# An antibody Fv against tubulin-specific chaperone A

The target is tubulin-specific chaperone A from Mesangiospermae: MATIRNLKIKSGTCKRIIKELHSYEKEVEREAAKTADMKEKGADPYDLKQQENVLAESRMMIPDCRKRLEASLADLKGTLELHERFTDLPSHVKKA

The starting Fv, numbered sequentially along each chain: VH: EVQLVESGGGLVQPGGSLRLSCAASGFTVNDYRMNWVRQAPGKGLEWVSWIQHGGKRTYYADSVKGRFTISRDNAKNSLSLQMNSLRDEDTAVYYCARLWDYSPDDEIDVWGQGTTVTVSS VL: DIQMTQSPSSVSASVGDRVTITCRASQGDDDWLAWYQQKPGKAPKFLIYAASLLASGVPSRFSGSGSGTDFTLTISSLQPEDFATYYCLQDDVKVLTFGGGTKVEIK

Co-folded model of the target and the binder:
């Protein structure tokens, strides 16, 4: 039965997207600090603009990643409800 | 049939440049995260770079960052690796690869045959 | 970056032997580990994904287990076609890291 295999993959996908989201959050934190430092030190206007574009790109990854997580969690929840009618699930899948 | 075919390898001097190409057939390159992986003679596999599916993000191993550029040509359904400032340690067989993308479909892994790059004076 | 320690670096074995290969990640927080088989002069062949799921066409004598930092590839009864080098691969979102490889040789 392929349902257990699909549950493992879907649970892992959720965990993966959470890890991805945390990585982008850390990236935004670093780039925002770099941008603030450049402003404080009076960096070259063209260099600052390029850094602001980098920061803006990093920030866009977060809502996109959250949308993917929401979809992945809904997909996992639907699969879990079907599976729970027939078998028990590992506790690590329920925490995801 | 799904295939990847690398080209552009050759002999080059240290400090030189080379551009590798990877032609894909049987699937759309833009739909997948695409990778370059290399293997030096008698050594293990080393991941080099990947480019985001449908996006512009690229990532590189520290050993090549700033020297190599991965890119995609959607019109030609192909992947490229521009290699600049080549060093002796860049000598390897270079593979183009579509690696598992977190899909339940287990037929997702595709490797080319590799193209050989030799950096020697 | 994650460091992958793969052991042993080589093993000498006979047909029918049980072979166990391990990979240890320097930091562990997910199960996105794959195993590859490579024969001389060939591209790597996909064996196992998500630490424990067999790729299509892979014989059932291959199995994978582990989570977090410690992962194991097992060949329950070694066959002549299994003499090859095996690599683990971990995907850490932005960078990928191969293990150093394990060469399985005929005794």
């Amino acid at each position: 039965m392929a349902t257990i295999r699909n549950l493992k993959i879907k649970s892992g996908t959720c965990k993966r997207i959470i890890k991805e989201l945390h990585s982008y959050e850390k990236e935004v934190e670093r780039e925002a600090a770099k941008t603030a430092d450049m402003k404080e030190k009076g960096a070259d206007p063209y260099d600052l603009k390029q850094q602001e574009n980098v920061l803006a790109e990093s920030r866009m990854m977060i809502p996109d990643c959250r949308k993917r997580l929401e979809a992945s969690l809904a997909d996992l929840k639907g699969t879990l409800e079907l599976h729970e009618r027939f078998t028990d699930l590992p506790s690590h899948v329920k925490k995801a | 049939e799904v295939q990847l075919v690398e080209s552009g390898g050759g002999l080059v001097q240290p400090g030189g440049s080379l551009r590798l190409s990877c032609a894909a057939s049987g699937f759309t390159v833009n739909d997948y995260r695409m990778n370059w992986v290399r293997q030096a003679p008698g050594k293990g596999l080393e991941w080099v770079s990947w480019i985001q599916h449908g996006g512009k993000r690229t990532y590189y191993a520290d050993s090549v960052k700033g020297r190599f550029t991965i890119s995609r040509d959607n019109a030609k359904n192909s992947l490229s690796l521009q290699m600049n400032s080549l060093r002796d340690e860049d000598t390897a067989v270079y593979y183009c690869a579509r690696l598992w993308d977190y899909s339940p479909d287990d037929e997702i892994d595709v490797w080319g045959q590799g193209t050989t790059v030799t950096v020697s004076s | 970056d994650i460091q992958m320690t793969q052991s042993p670096s080589s093993v000498s074995a006979s047909v029918g032997d049980r072979v166990t290969i391990t990979c240890r990640a320097s930091q562990g927080d997910d199960d996105w580990l794959a195993w590859y088989q490579q024969k001389p002069g060939k591209a790597p062949k996909f064996l196992i994904y998500a630490a424990s799921l067999l790729a299509s066409g892979v014989p059932s004598r291959f199995s994978g287990s582990g989570s977090g930092t410690d992962f194991t590839l097992t060949i329950s009864s070694l066959q002549p076609e299994d003499f090859a080098t095996y690599y683990c691969l971990q995907d850490d979102v932005k960078v990928l890291t191969f293990g150093g490889g394990t060469k399985v040789e005929i005794k």

All structures and binding effects described here come from computational prediction, and none has been measured.

## Heavy-chain loops and light-chain charges

The first trial makes the heavy-chain change Y102G, which ranks level with the starting design. Tyr102, in CDR-H3, lies against target Arg16 and hydrogen-bonds to it, whereas glycine makes a backbone hydrogen bond to target Thr13. The ring appears dispensable in this setting, and the starting design remains the current lead.

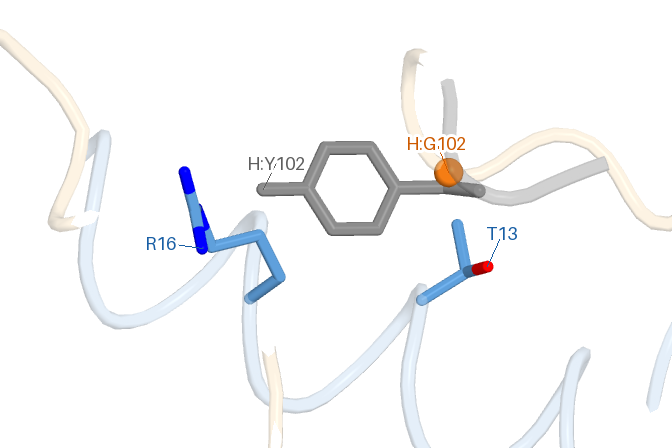
Heavy-chain Y102G beside target Thr13 and Arg16, with the old side chain in gray, the new in orange and target residues in blue. Only one of the repeated predictions is pictured each time, with dashes for its possible hydrogen bonds; only those that persist from model to model count as bonds in the text.

Heavy-chain R57K, in CDR-H2, ranks higher and becomes the current lead. Lysine keeps arginine's salt bridge to target Glu27 and its contact with Met61, and adds a hydrogen bond to Ser58. Elsewhere, heavy-chain Tyr59 gains a hydrogen bond to target Glu27, and light-chain Asp30 a salt bridge to target Arg16. The smaller charged group may let the surrounding loops settle more closely.

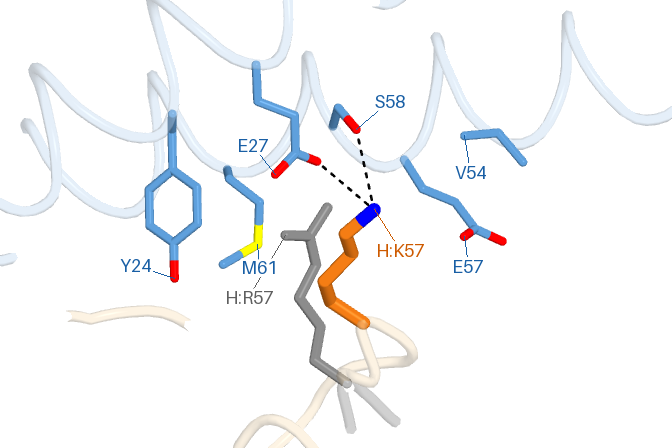
Heavy-chain R57K with target Tyr24, Glu27, Ser58 and Met61.

Combining heavy-chain K57E with light-chain Y49Q ranks far lower. Glu57 hydrogen-bonds to target Tyr24 but loses the lysine's contacts with target Glu27, Ser58 and Met61. In the light-chain framework, Tyr49 only grazes target Arg5, and Gln49 has no stable contact. Placing an acid near target Glu27 is the likelier cause, although the trial does not separate the changes.

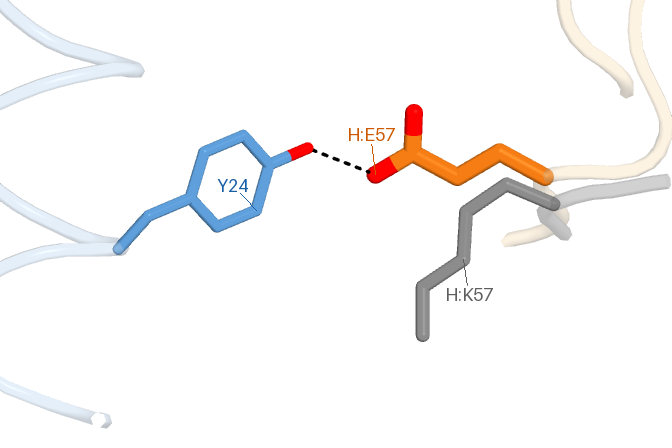
Heavy-chain K57E near target Tyr24, with the old binder superimposed on the new pose.

The light-chain pair D30L and D91E ranks lower than the current lead. Asp30 forms salt bridges with target Arg16 and Lys19, while leucine merely rests against Lys19. Glu91 keeps the salt bridge from Asp91 to target Arg16 but loses the backbone hydrogen bond. Either loss of polar contact with this basic patch could contribute.

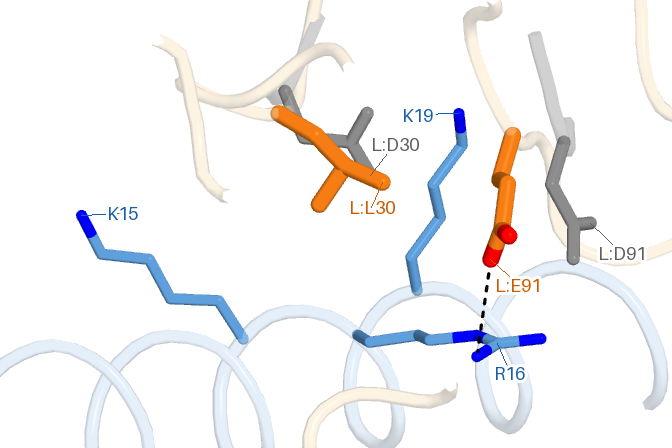
Light-chain D30L and D91E with target Lys15, Arg16 and Lys19.

## CDR-H2 and the helix around target Met61

With heavy-chain G55L, the design ranks far higher and takes over as the current lead. Gly55 has no lasting contact with the target, but leucine lies across target Met60, Met61 and Asp64. Heavy-chain Gln52 also gains a hydrogen bond to that aspartate. Methionines offer a pliable, nonpolar surface, and covering it plausibly accounts for the large gain in predicted binding.

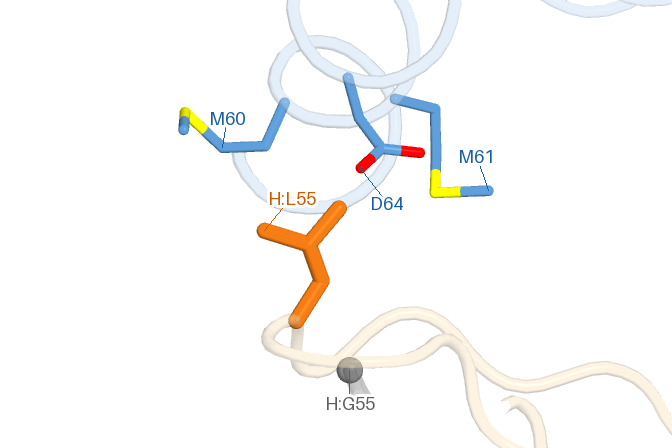
Heavy-chain G55L with target Met60, Met61 and Asp64.

The next trial joins heavy-chain H53R and D105P and ranks higher, so both pass into the current lead. Arg53 replaces histidine's hydrogen bond to target Asp64 with a salt bridge, though it sits near the like charge of target Arg68. Position 105 makes no steady target contact before or after, but proline may alter the shape of CDR-H3, where Asp101 gains a backbone hydrogen bond to target Arg68. Neither change can be credited alone.

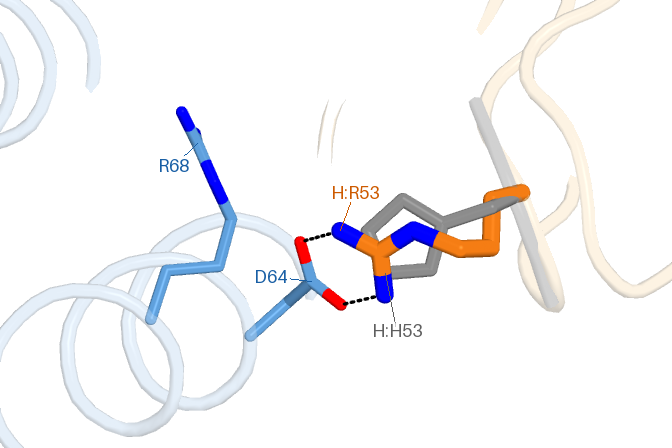
Heavy-chain H53R with target Asp64 and Arg68.

Heavy-chain W50H leaves the rank about the same and is not kept. Trp50 touches target Met61, while histidine has no consistent target partner. New contacts elsewhere, including a hydrogen bond from heavy-chain Arg33 to target Tyr24, may offset the loss.

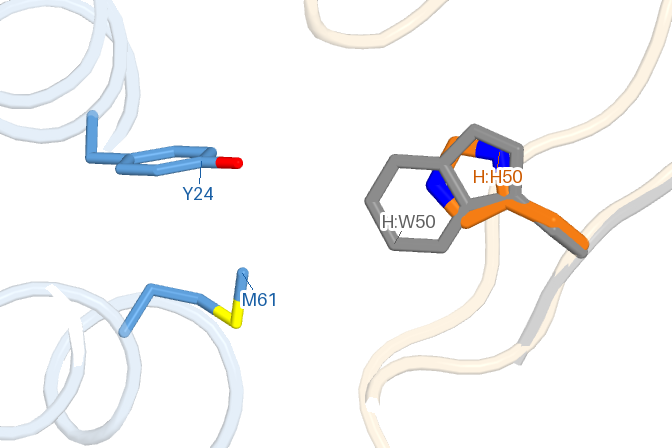
Heavy-chain W50H with target Tyr24 and Met61.

At the same position, heavy-chain W50F ranks far lower. Phenylalanine also loses target Met61, so that loss alone cannot explain why it differs from histidine. Here the hydrogen bond from heavy-chain Gln52 to target Asp64 disappears too, but the contacts do not clearly account for so large a drop.

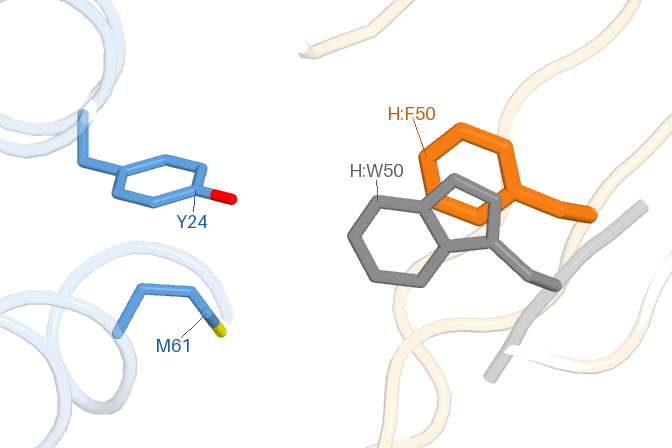
Heavy-chain W50F with target Tyr24 and Met61.

## The light chain at target Arg16

Light-chain W32Y ranks alongside the current lead, which stays in place. Both rings lie against target Arg16, suggesting that either aromatic face serves as a platform for the arginine.

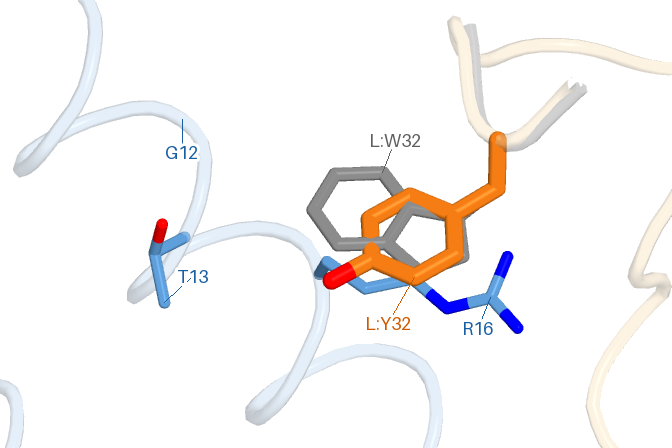
Light-chain W32Y with target Gly12, Thr13 and Arg16.

Light-chain D91K produces no clear shift in rank and is not adopted. Lysine gives up both the salt bridge and the backbone hydrogen bond to target Arg16, and finds no other steady partner. A new salt bridge between heavy-chain Asp101 and target Arg68 may compensate, or light-chain Asp91 may matter less than its contacts suggest.

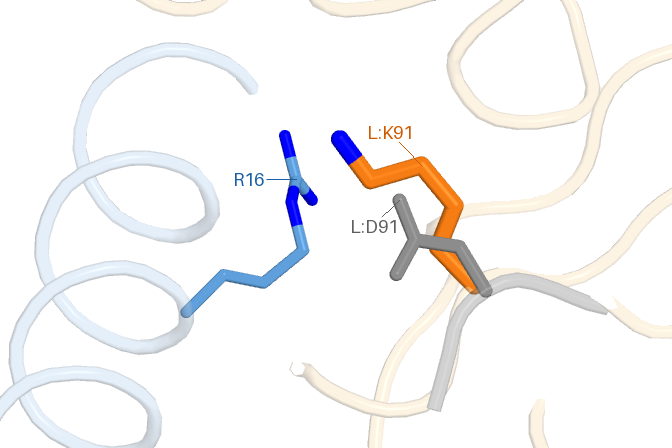
Light-chain D91K with target Arg16.

## The basic side chains of CDR-H2

Heavy-chain K57R, which restores the starting residue, ranks lower. Arginine forms salt bridges with both target Glu27 and Glu31, but lacks lysine's hydrogen bond to Ser58 and its packing against Met61. Heavy-chain Trp50 and Gln52 also lose their respective contacts with target Met61 and Asp64. As in the earlier comparison of these residues, fit seems to matter beyond charge.

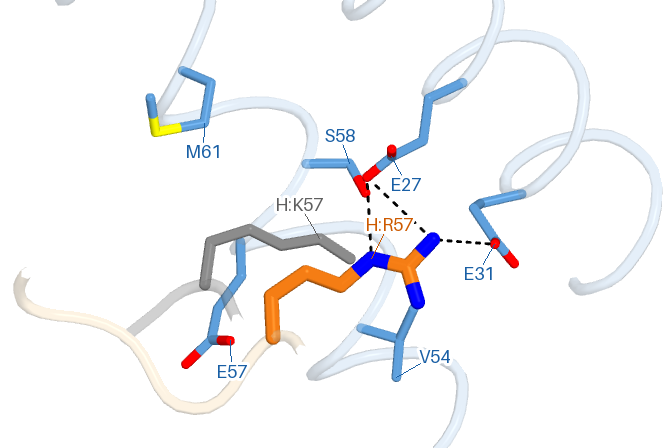
Heavy-chain K57R with target Glu27, Glu31, Ser58 and Met61.

The design carrying heavy-chain R53K ranks lower as well. Lysine, like arginine, pairs with target Asp64 and sits close to Arg68. The losses are among its neighbours: heavy-chain Leu55 comes away from target Asp64, and heavy-chain Lys56 from target Glu57. Arginine may hold the loop in a better position.

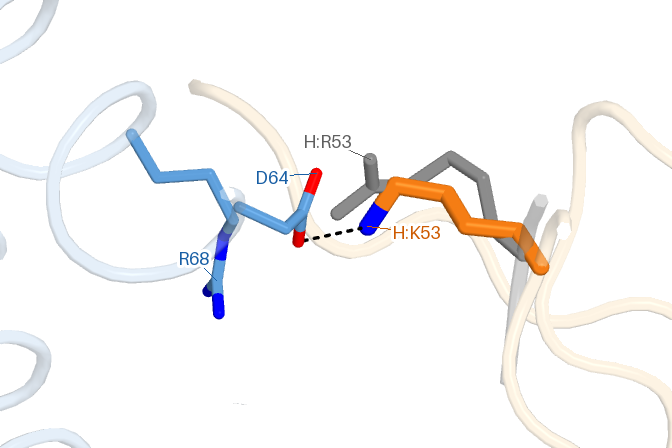
Heavy-chain R53K with target Asp64 and Arg68.

## Packing contacts of the light and heavy chains

Light-chain V93N lowers the rank. Valine, in CDR-L3, nestles among target Lys19, Glu20 and Tyr24, whereas asparagine touches only Ser23. The target's ring and the carbon stems of its charged side chains probably suit a nonpolar partner better than an amide.

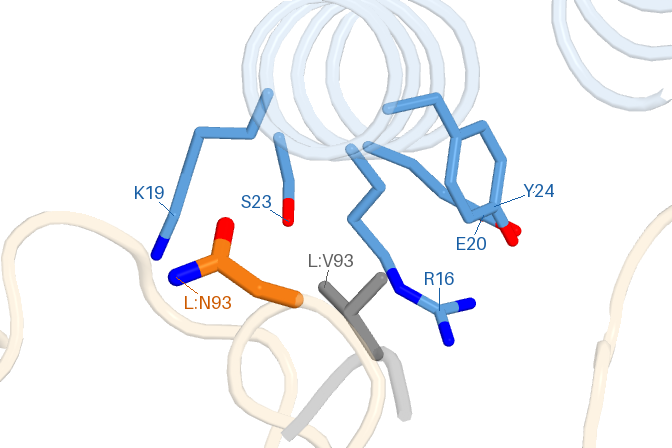
Light-chain V93N with target Lys19, Glu20, Ser23 and Tyr24.

After light-chain L53E, the rank is essentially unchanged, and the current lead keeps its leucine. Glutamate preserves the contact with target Ile9 and adds a salt bridge to Arg5. The cost of taking water away from the two charges may cancel the benefit of pairing them.

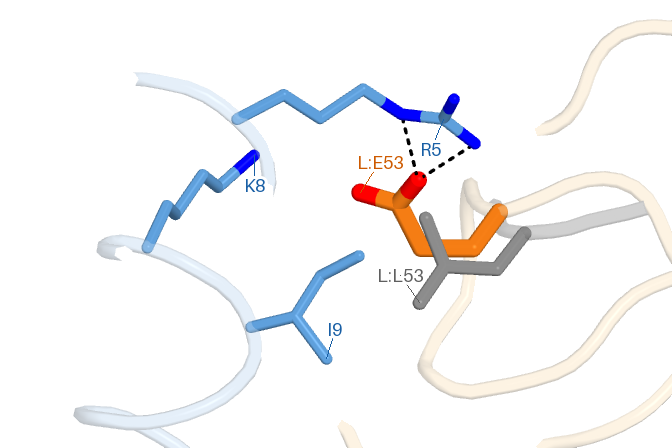
Light-chain L53E with target Arg5, Lys8 and Ile9.

Heavy-chain K56N ranks on a par with the current lead and is not carried forward. Lysine leans on target Glu57 without forming a salt bridge, and asparagine scarcely reaches it. That contact appears to contribute little.

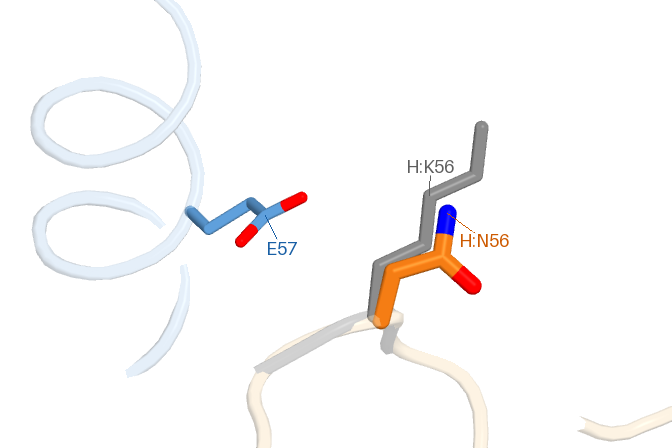
Heavy-chain K56N with target Glu57.

Heavy-chain L55T ranks lower. Where leucine spans target Met60, Met61 and Asp64, threonine reaches only Met60, and the hydrogen bond from heavy-chain Gln52 to target Asp64 is lost. Taken with the result for glycine, this suggests that the site rewards nonpolar bulk and reach.

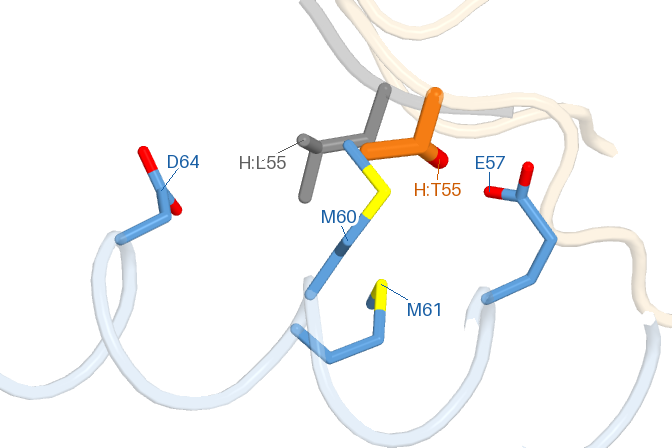
Heavy-chain L55T with target Glu57, Met60, Met61 and Asp64.

## The interface as a whole

The best design carries heavy-chain H53R, G55L, R57K and D105P with the starting light chain. It ranks far higher than the start, and its interface is predicted with confidence.

Its sequence is: VH: EVQLVESGGGLVQPGGSLRLSCAASGFTVNDYRMNWVRQAPGKGLEWVSWIQRGLKKTYYADSVKGRFTISRDNAKNSLSLQMNSLRDEDTAVYYCARLWDYSPPDEIDVWGQGTTVTVSS VL: DIQMTQSPSSVSASVGDRVTITCRASQGDDDWLAWYQQKPGKAPKFLIYAASLLASGVPSRFSGSGSGTDFTLTISSLQPEDFATYYCLQDDVKVLTFGGGTKVEIK

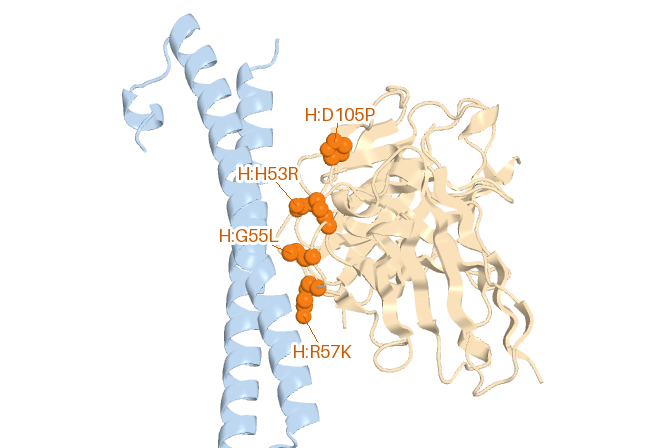
The final complex, with the target in pale blue, the binder in pale orange and side chains that differ from the start as orange spheres.

The predictions favor a binder whose CDR-H2 covers the target's methionines and pairs with the acids nearby. Heavy-chain position 55 does best with leucine over target Met60 and Met61, position 57 with lysine reaching target Glu27 and Ser58, and position 53 with arginine against target Asp64. Heavy-chain Pro105 accompanies these, though its own effect is untested. On the light chain, the predictions favor nonpolar Val93 beside target Tyr24 and, less certainly, an acid at position 30 facing target Arg16 and Lys19.

The changes to avoid are a small or polar residue at heavy-chain 55, exchanging lysine and arginine at heavy-chain 53 or 57, phenylalanine at heavy-chain 50, asparagine at light-chain 93 and probably an acid at heavy-chain 57. Heavy-chain 56 and light-chain 32, 53 and 91 tolerate the single changes tried, as does heavy-chain 102 in the starting design. An extra salt bridge does not reliably improve predicted binding to this target, where charge pairing appears to work best alongside close packing.